Our target was a DUF4332 domain-containing protein from the marine cyanobacterium Prochlorococcus. The site was a patch of helices and loops with a mix of charged, polar and hydrophobic side chains.

This was the target sequence, possibly one domain of the full protein: MNNKSLLKDLPKNFYQEEKILISNNIKTWDSLLSISDEEINHLIYGSLGSVRNLKRLKCIAYFICTLDIQLNEAALLMHSGLISNKAISRLTPQELVQKTGRFERILRTGRIPIIDLKKAHFLIEKAKKTLLDLPKSY

The binder was an antibody Fv, which started as: VH: QVQLVQSGAEVKKPGASVKVSCKASGYTINRYGLHWVRQAPGQGLEWMGWIITALGRTSYAQKVQGRVTMTADTSTSTAYMDLRSLRSDDTAVYYCARNSSNIIMVVWGQGTTVTVSS VL: DIVMTQTPLSLSVTPGQPASISCKSSQSLQYSRRFTKLYWYLQKPGQPPQLLIQEVSNRFSGVPDRFSGSGSGTDFTLKISRVEAEDVGIYYCMQSLEDSYTFGQGTKVEIK

The two are predicted to dock like this:
Amino acid sequence: MNNKSLLKDLPKNFYQEEKILISNNIKTWDSLLSISDEEINHLIYGSLGSVRNLKRLKCIAYFICTLDIQLNEAALLMHSGLISNKAISRLTPQELVQKTGRFERILRTGRIPIIDLKKAHFLIEKAKKTLLDLPKSY
Amino acid sequence: QVQLVQSGAEVKKPGASVKVSCKASGYTINRYGLHWVRQAPGQGLEWMGWIITALGRTSYAQKVQGRVTMTADTSTSTAYMDLRSLRSDDTAVYYCARNSSNIIMVVWGQGTTVTVSS
Amino acid sequence: DIVMTQTPLSLSVTPGQPASISCKSSQSLQYSRRFTKLYWYLQKPGQPPQLLIQEVSNRFSGVPDRFSGSGSGTDFTLKISRVEAEDVGIYYCMQSLEDSYTFGQGTKVEIK
């Protein structure tokens, strides 16, 4: 992977995890993706960070690196309960828009949805391609 | 309390090697980044590099790249800094220092004096 | 490597008086909107260095509130509001923005 997108300016709920990652020179999404669950446990021991939040960031890293999308898009997928490209690949564009739009309405953001039908088509096709081109293990 | 205890003073000739140890108590050595910093007589602090064993990462300062190897033995909770091809300007006190999870170089060893002279 | 320049290199201070140390970096130390990778250490006579200030202004646990850090970008300041005898030593700024860390030259603080 040649994706070197910088891991910075995370949402406030990841503030402690951002500090931990940057302090340990984990500054790109692909470098975070390469870290094992055991290594995550070592990084957060005795800190205010959480294993759950680092695993959520790793899921976000997976989507950024494999779907070539922005942080806010990857976070929305993860928070909507979509945790793999296999899960995304099984949806229709309408189902994907509905799942992600339901989460945004629950948060009462009032913002224009960031995943519309056109974007959903793109994400589903990209997810299908990644399942054909990459090893199943992650 | 967490402590870092370093090996004793060394006197070496130019061209030799030195291996300084840094033993940790109160935590597993592979959990946090461990730095090596040296201080020549009457001079300031100079960062030499660091290791995080759990991440399989090392990084060395350019001035010592190629002459230094930093390792850790998790079974003994001991880190090592091996400096080869010693020169007289390597005469210094060598400190180990570890991070906490998000705080840089927060715990320091007592220092190890290395003297390189003919 | 990022060059860290401290001024002055030496201070002689009457007990109870303030002290101020400047640290300038050759490039911005701001990593993100939240993080600026500038630290202050004190090395007391005959001791290893100890952490005083992390991330520009955040005092480490146990550091008295007479120590304060400020600054942004390339210009940083450590202030001691009332210097005490135990504050004698050499003060270093340090950057951790790049993979190769660097210290300033040090500022020696002595009691007059």
């Amino acid at each position: 992977m040649n994706n070197k997108s910088l891991l910075k300016d995370l949402p406030k709920n990841f503030y402690q995890e951002e500090k931990i990652l940057i302090s340990n020179n984990i500054k790109t999404w692909d470098s975070l993706l390469s870290i094992s669950d055991e290594e995550i446990n070592h990084l957060i021991y005795g800190s205010l960070g959480s294993v759950r939040n680092l695993k959520r960031l790793k899921c976000i890293a997976y989507f950024i690196c494999t779907l070539d999308i922005q942080l806010n898009e990857a976070a929305l997928l993860m928070h909507s309960g979509l945790i793999s490209n296999k899960a995304i690949s099984r949806l229709t564009p309408q189902e994907l828009v509905q799942k992600t739009g339901r989460f945004e309405r629950i948060l009462r953001t009032g913002r224009i949805p960031i995943i519309d039908l056109k974007k959903a088509h793109f994400l589903i096709e990209k997810a299908k391609k990644t399942l054909l081109d990459l090893p199943k293990s992650y | 309390q967490v402590q870092l205890v370093q090996s004793g003073a060394e006197v070496k000739k130019p061209g030799a090697s030195v291996k300084v140890s840094c033993k940790a108590s109160g935590y597993t050595i592979n959990r946090y980044g461990l730095h090596w910093v040296r201080q020549a007589p009457g001079q300031g602090l100079e960062w030499m590099g660091w290791i995080i064993t759990a991440l399989g990462r090392t990084s060395y300062a350019q001035k010592v790249q190629g002459r230094v190897t930093m390792t850790a033995d998790t079974s003994t909770s001991t880190a090592y800094m091996d400096l080869r091809s010693l020169r007289s300007d390597d005469t210094a006190v060598y400190y180990c220092a570890r991070n906490s999870s998000n705080i840089i170089m927060v715990v320091w060893g007592q220092g190890t004096t290395v003297t390189v002279s003919s | 490597d990022i060059v860290m320049t401290q001024t002055p290199l030496s201070l002689s201070v009457t007990p109870g008086q303030p002290a101020s140390i400047s640290c300038k970096s050759s490039q911005s130390l701001q990593y993100s909107r939240r993080f600026t990778k500038l630290y202050w250490y004190l090395q007391k006579p005959g001791q290893p260095p100890q952490l005083l200030i992390q991330e520009v202004s955040n005092r480490f646990s146990g550091v008295p509130d007479r120590f304060s850090g400020s600054g942004s970008g390339t210009d940083f300041t450590l202030k001691i509001s009332r210097v005490e005898a135990e504050d004698v030593g050499i003060y270093y700024c340090m950057q951790s923005l790049e993979d190769s860390y660097t210290f300033g030259q040090g500022t020696k603080v002595e009691i007059k």

I'll mark heavy- and light-chain residues H: and L:, numbered sequentially along each chain. Residues without a prefix, such as histidine H42, are the target's. Every structure and binding effect here was computed rather than measured. Each step edited the best design so far, which I'll call the working design.

We began with H:R31->V in CDR-H1, where the arginine lay against H42 and Y45. Neither the working design nor the variant was predicted to be the better binder, so arginine stayed. Valine only grazed H42, suggesting that the long side chain's contacts had contributed little.

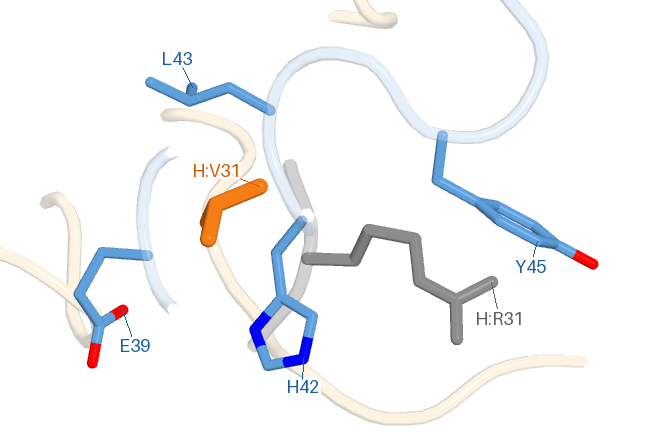
H:R31->V beside E39, H42, L43 and Y45, with the old side chain gray, the new one orange and the target's residues blue. Throughout, dashed lines are the polar contacts of just the one model drawn; the description keeps to bonds found in a majority of the models.

Next came L:Y31->V in CDR-L1. The tyrosine hydrogen-bonded to the backbone of L7 and rested on K8, I22 and K27. The edit was predicted to disfavor complex formation and was dropped. The variant could not be placed reliably on the target, perhaps because valine lacked both the ring's reach and its hydroxyl.

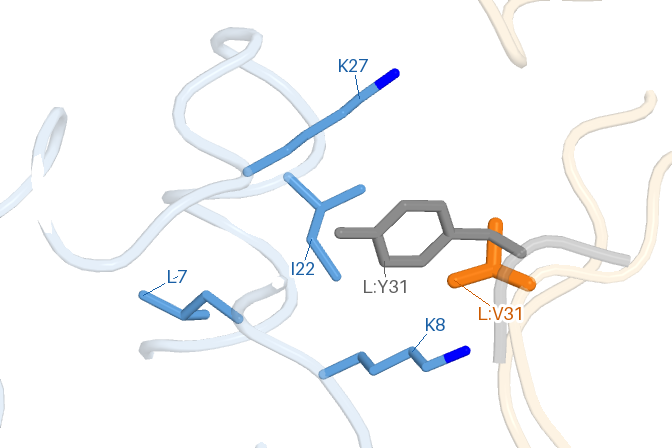
L:Y31->V, laid onto the earlier design's pose, with L7, K8, I22 and K27.

In CDR-H2, H:A54->F replaced an alanine that touched H42. Predicted binding improved, and the edit entered the working design. Phenylalanine reached L43 as well as H42, probably burying surface that a methyl group had left exposed.

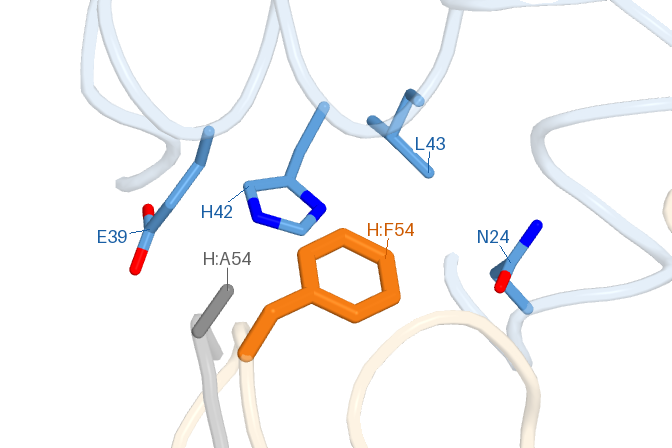
H:A54->F with N24, E39, H42 and L43.

L:Y31->N returned to the tyrosine, still bonded to the L7 backbone and touching K8 and I22. With asparagine installed, the antibody was expected to be a far inferior binder, so tyrosine remained. No dependable binding geometry emerged. Since neither a small hydrophobe nor a small polar group had substituted, the long aromatic side chain itself seemed important.

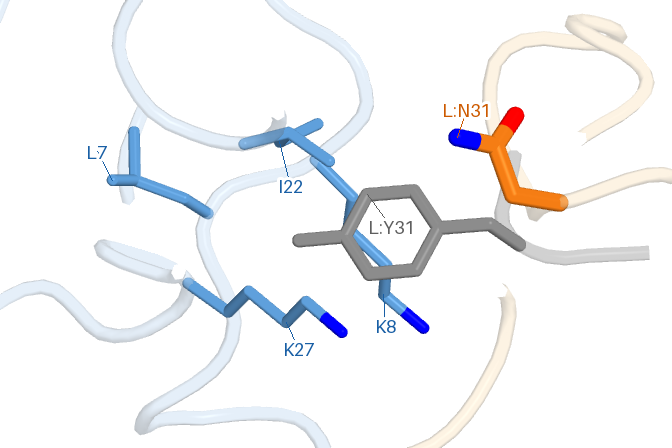
L:Y31->N with L7, K8, I22 and K27.

H:I52->D changed a CDR-H2 isoleucine that sat against N24. Of the two, the working design was by far the better predicted binder, and it stood. The variant's placement was too uncertain to read, but burying a carboxylate without a positive partner may have been costly.

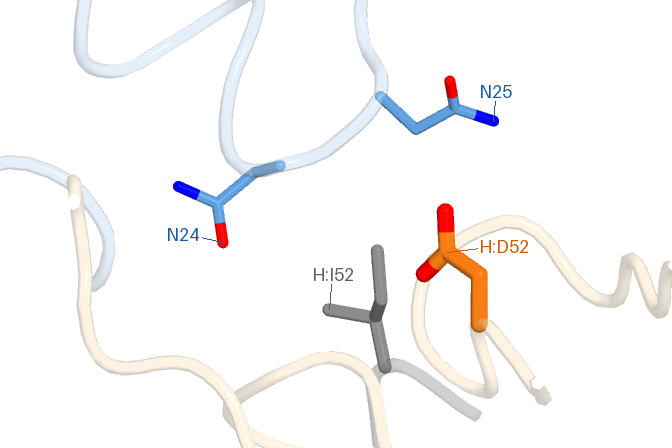
H:I52->D with N24 and N25.

H:F54->K exchanged the ring on H42 and L43 for a flexible, positive side chain. In the prediction this strongly disfavored complex formation, and it was discarded. There was no trustworthy model of the contacts; presumably a charged amine was a poor replacement for a ring beside the target's leucine.

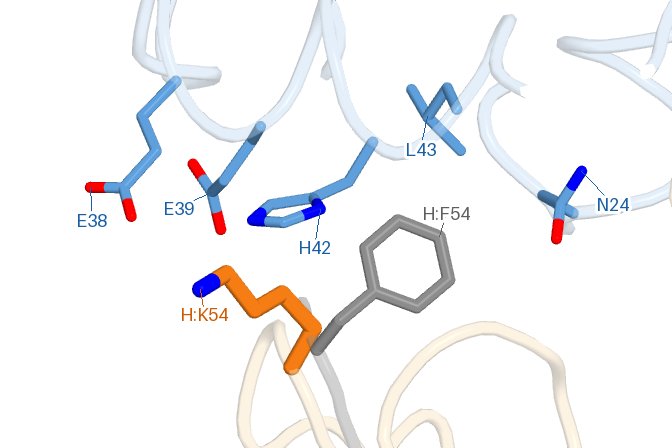
H:F54->K with N24, E38, E39, H42 and L43.

H:N30->S shortened a CDR-H1 asparagine that just brushed H42. Computed binding was preserved, and the working design stayed as it was. Serine made no consistent contact, so there had apparently been little to lose.

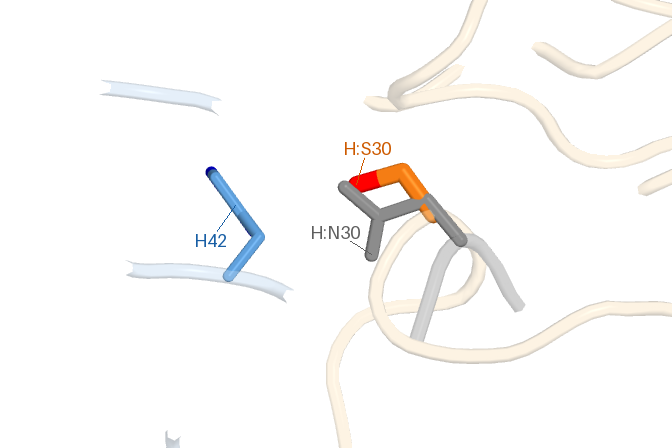
H:N30->S with H42.

In CDR-H3, H:N102->D altered an asparagine in faint contact with K19 and S23. With aspartate in place, the antibody was predicted to be a superior binder, and the edit was carried forward. Aspartate packed against K19 and I20, formed a salt bridge with K19, and hydrogen-bonded through its backbone to S23. Elsewhere, L:K37 came to rest on I22. The shape had hardly changed, so pairing a negative charge with the target's lysine was the likely benefit.

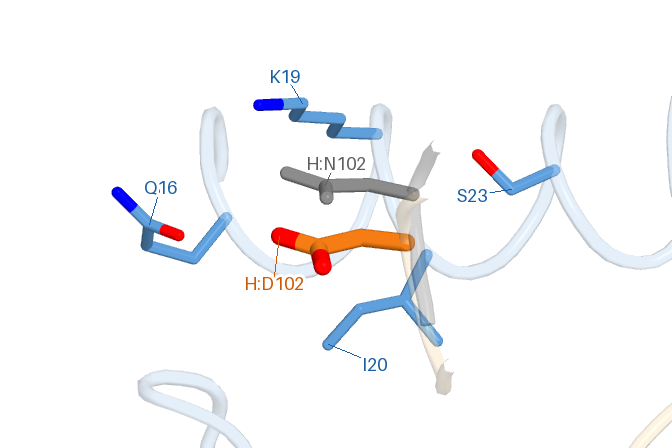
H:N102->D with Q16, K19, I20 and S23.

L:F35->G removed a CDR-L1 ring lying across E18, K19 and I22. Between the two, the prediction preferred the working design, which kept its phenylalanine. Glycine had no lasting contact, L:R34 lost its hydrogen bond to the L10 backbone, and L:K37 left I22. A new salt bridge from L:D99 to K27 apparently could not offset the lost packing and a possibly looser loop.

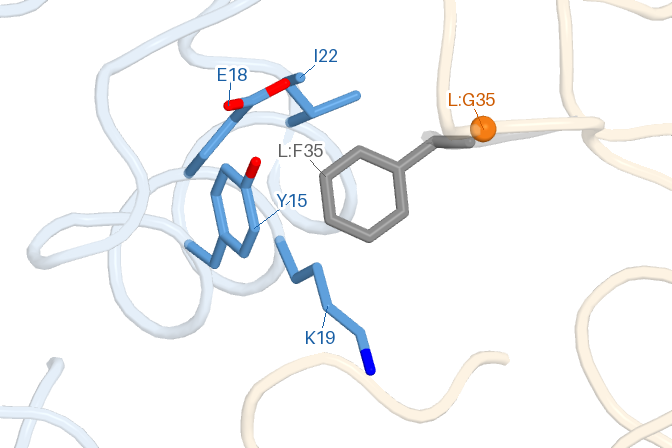
L:F35->G with Y15, E18, K19 and I22.

H:F54->L put a branched hydrophobe in place of the ring on H42 and L43. This likely disfavored complex formation, as modelled, and was set aside. Leucine held H42 but missed L43. Elsewhere, H:Y32 gained a hydrogen bond to the Y45 backbone and H:L55 met I35, while H:R57 lost its bond to the N25 backbone. Hydrophobicity without the ring's breadth seemed insufficient.

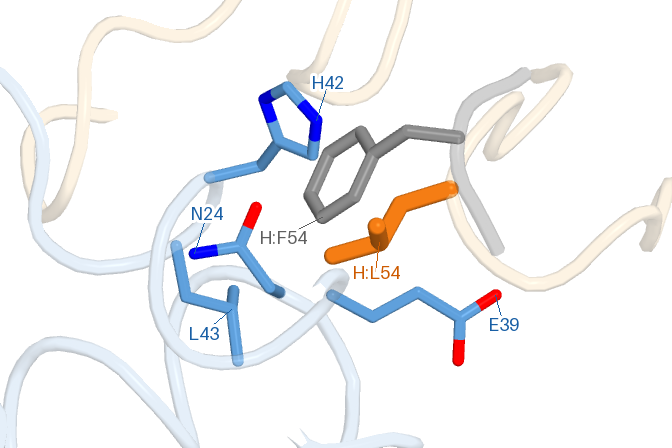
H:F54->L with N24, E39, H42 and L43.

H:R31->T revisited the arginine, which now hydrogen-bonded to H42 and leaned on Y45. Predicted binding held about level, and arginine was retained. Threonine kept only the Y45 contact, implying that the charge and the bond to H42 were dispensable.

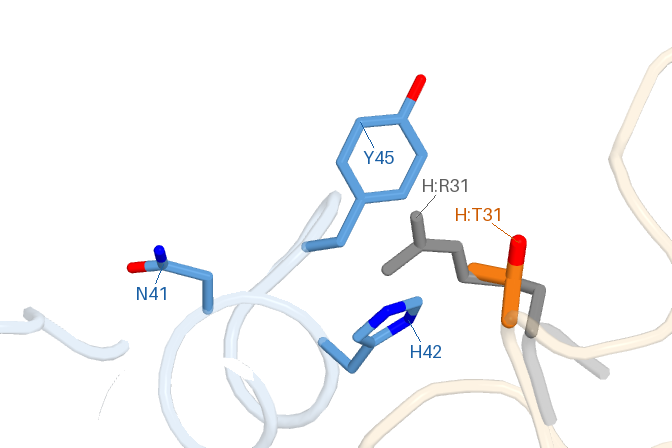
H:R31->T with N41, H42 and Y45.

H:S101->M enlarged a CDR-H3 serine whose backbone hydrogen-bonded to N24. Carrying methionine, the antibody was expected to be an inferior binder, so serine stayed. Methionine reached G46 and S47, but the bond to N24 disappeared. Accommodating the longer side chain may have shifted the backbone.

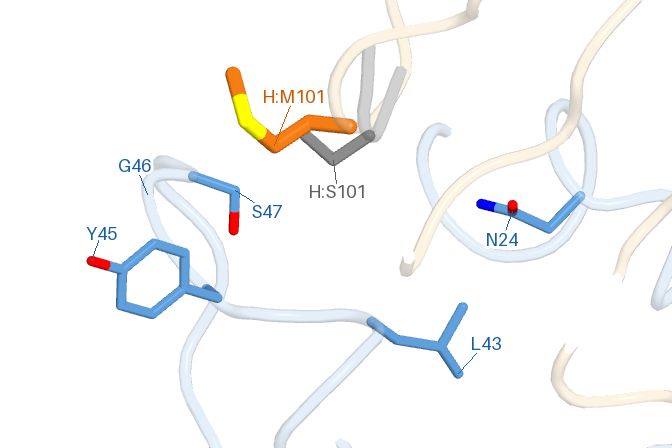
H:S101->M with N24, L43, Y45, G46 and S47.

H:N30->L tried a hydrophobe where asparagine skimmed H42. Neither version emerged as the better predicted binder, leaving the working design unchanged. Like serine, leucine found no stable partner, consistent with a position on the rim of the interface.

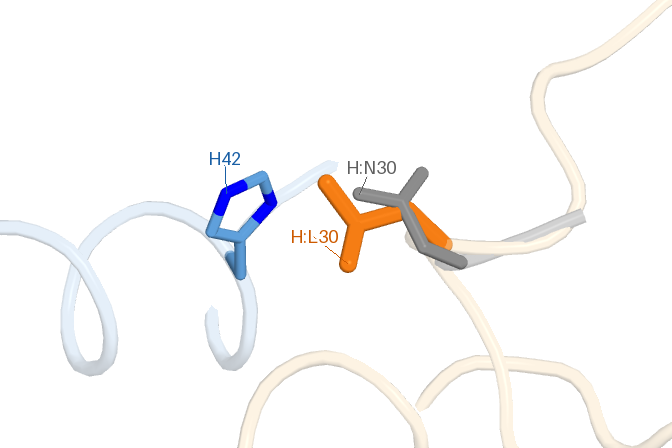
H:N30->L with H42.

H:F54->Y added a hydroxyl to the ring against H42 and L43. The edit was computed to disfavor complex formation and was not kept. Tyrosine retained both contacts and added a hydrogen bond to N24, so the contacts did not explain the result. Possibly stripping water from the hydroxyl cost more than that bond returned.

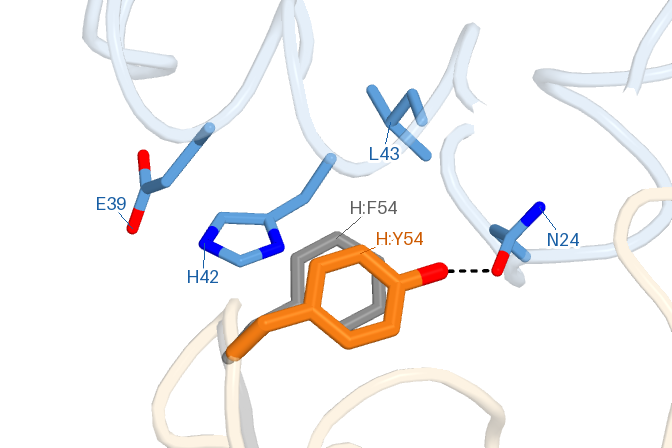
H:F54->Y with N24, E39, H42 and L43.

The next step combined H:R31->I, L:K37->L and L:E55->W. The arginine bonded to H42 and touched Y45, the CDR-L1 lysine lay on I22, and the CDR-L2 glutamate had no regular target contact. Predicted binding improved, and all three edits were adopted. Isoleucine kept only Y45, leucine kept I22, and tryptophan settled against K19. Meanwhile H:L55 met I35, and H:R57 traded its hydrogen bond to the N25 backbone for bonds to S34 and the S31 backbone. Leucine may have suited the nonpolar I22, and tryptophan may have covered the hydrocarbon stem of K19, but no edit was tested alone, so the credit belonged to the set.

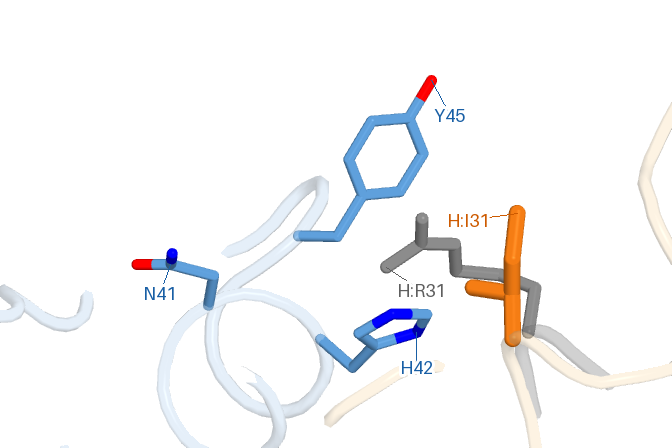
H:R31->I with N41, H42 and Y45.

That variant was the best overall: VH: QVQLVQSGAEVKKPGASVKVSCKASGYTINIYGLHWVRQAPGQGLEWMGWIITFLGRTSYAQKVQGRVTMTADTSTSTAYMDLRSLRSDDTAVYYCARNSSDIIMVVWGQGTTVTVSS VL: DIVMTQTPLSLSVTPGQPASISCKSSQSLQYSRRFTLLYWYLQKPGQPPQLLIQWVSNRFSGVPDRFSGSGSGTDFTLKISRVEAEDVGIYYCMQSLEDSYTFGQGTKVEIK

It carried H:R31->I, H:A54->F, H:N102->D, L:K37->L and L:E55->W. It was predicted to bind far better than the starting design, with moderate confidence in the modelled interface.

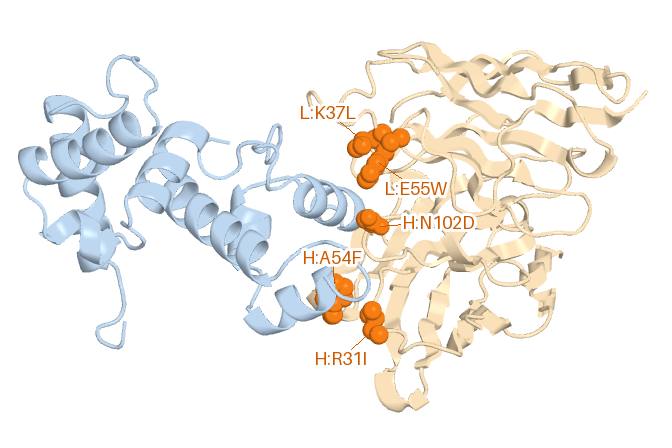
The whole final complex, with the target pale blue, the binder pale orange and the side chains that differ from the start as orange spheres.

So what did this target want? The predictions favored aromatic rings at three positions: L:Y31 by the L7 backbone and I22, L:F35 across E18, K19 and I22, and H:F54 on H42 and L43. They also favored a negative H:D102 opposite K19, with a hydrophobic H:I52 and a small H:S101 beside N24. The hydrophobic trio H:I31, L:L37 and L:W55 helped as a group, while single edits at H:N30 and H:R31 made little difference. What they argued against was shrinking those rings, putting aspartate at H:I52, lengthening H:S101 to methionine, or giving H:F54 a positive charge or even a hydroxyl.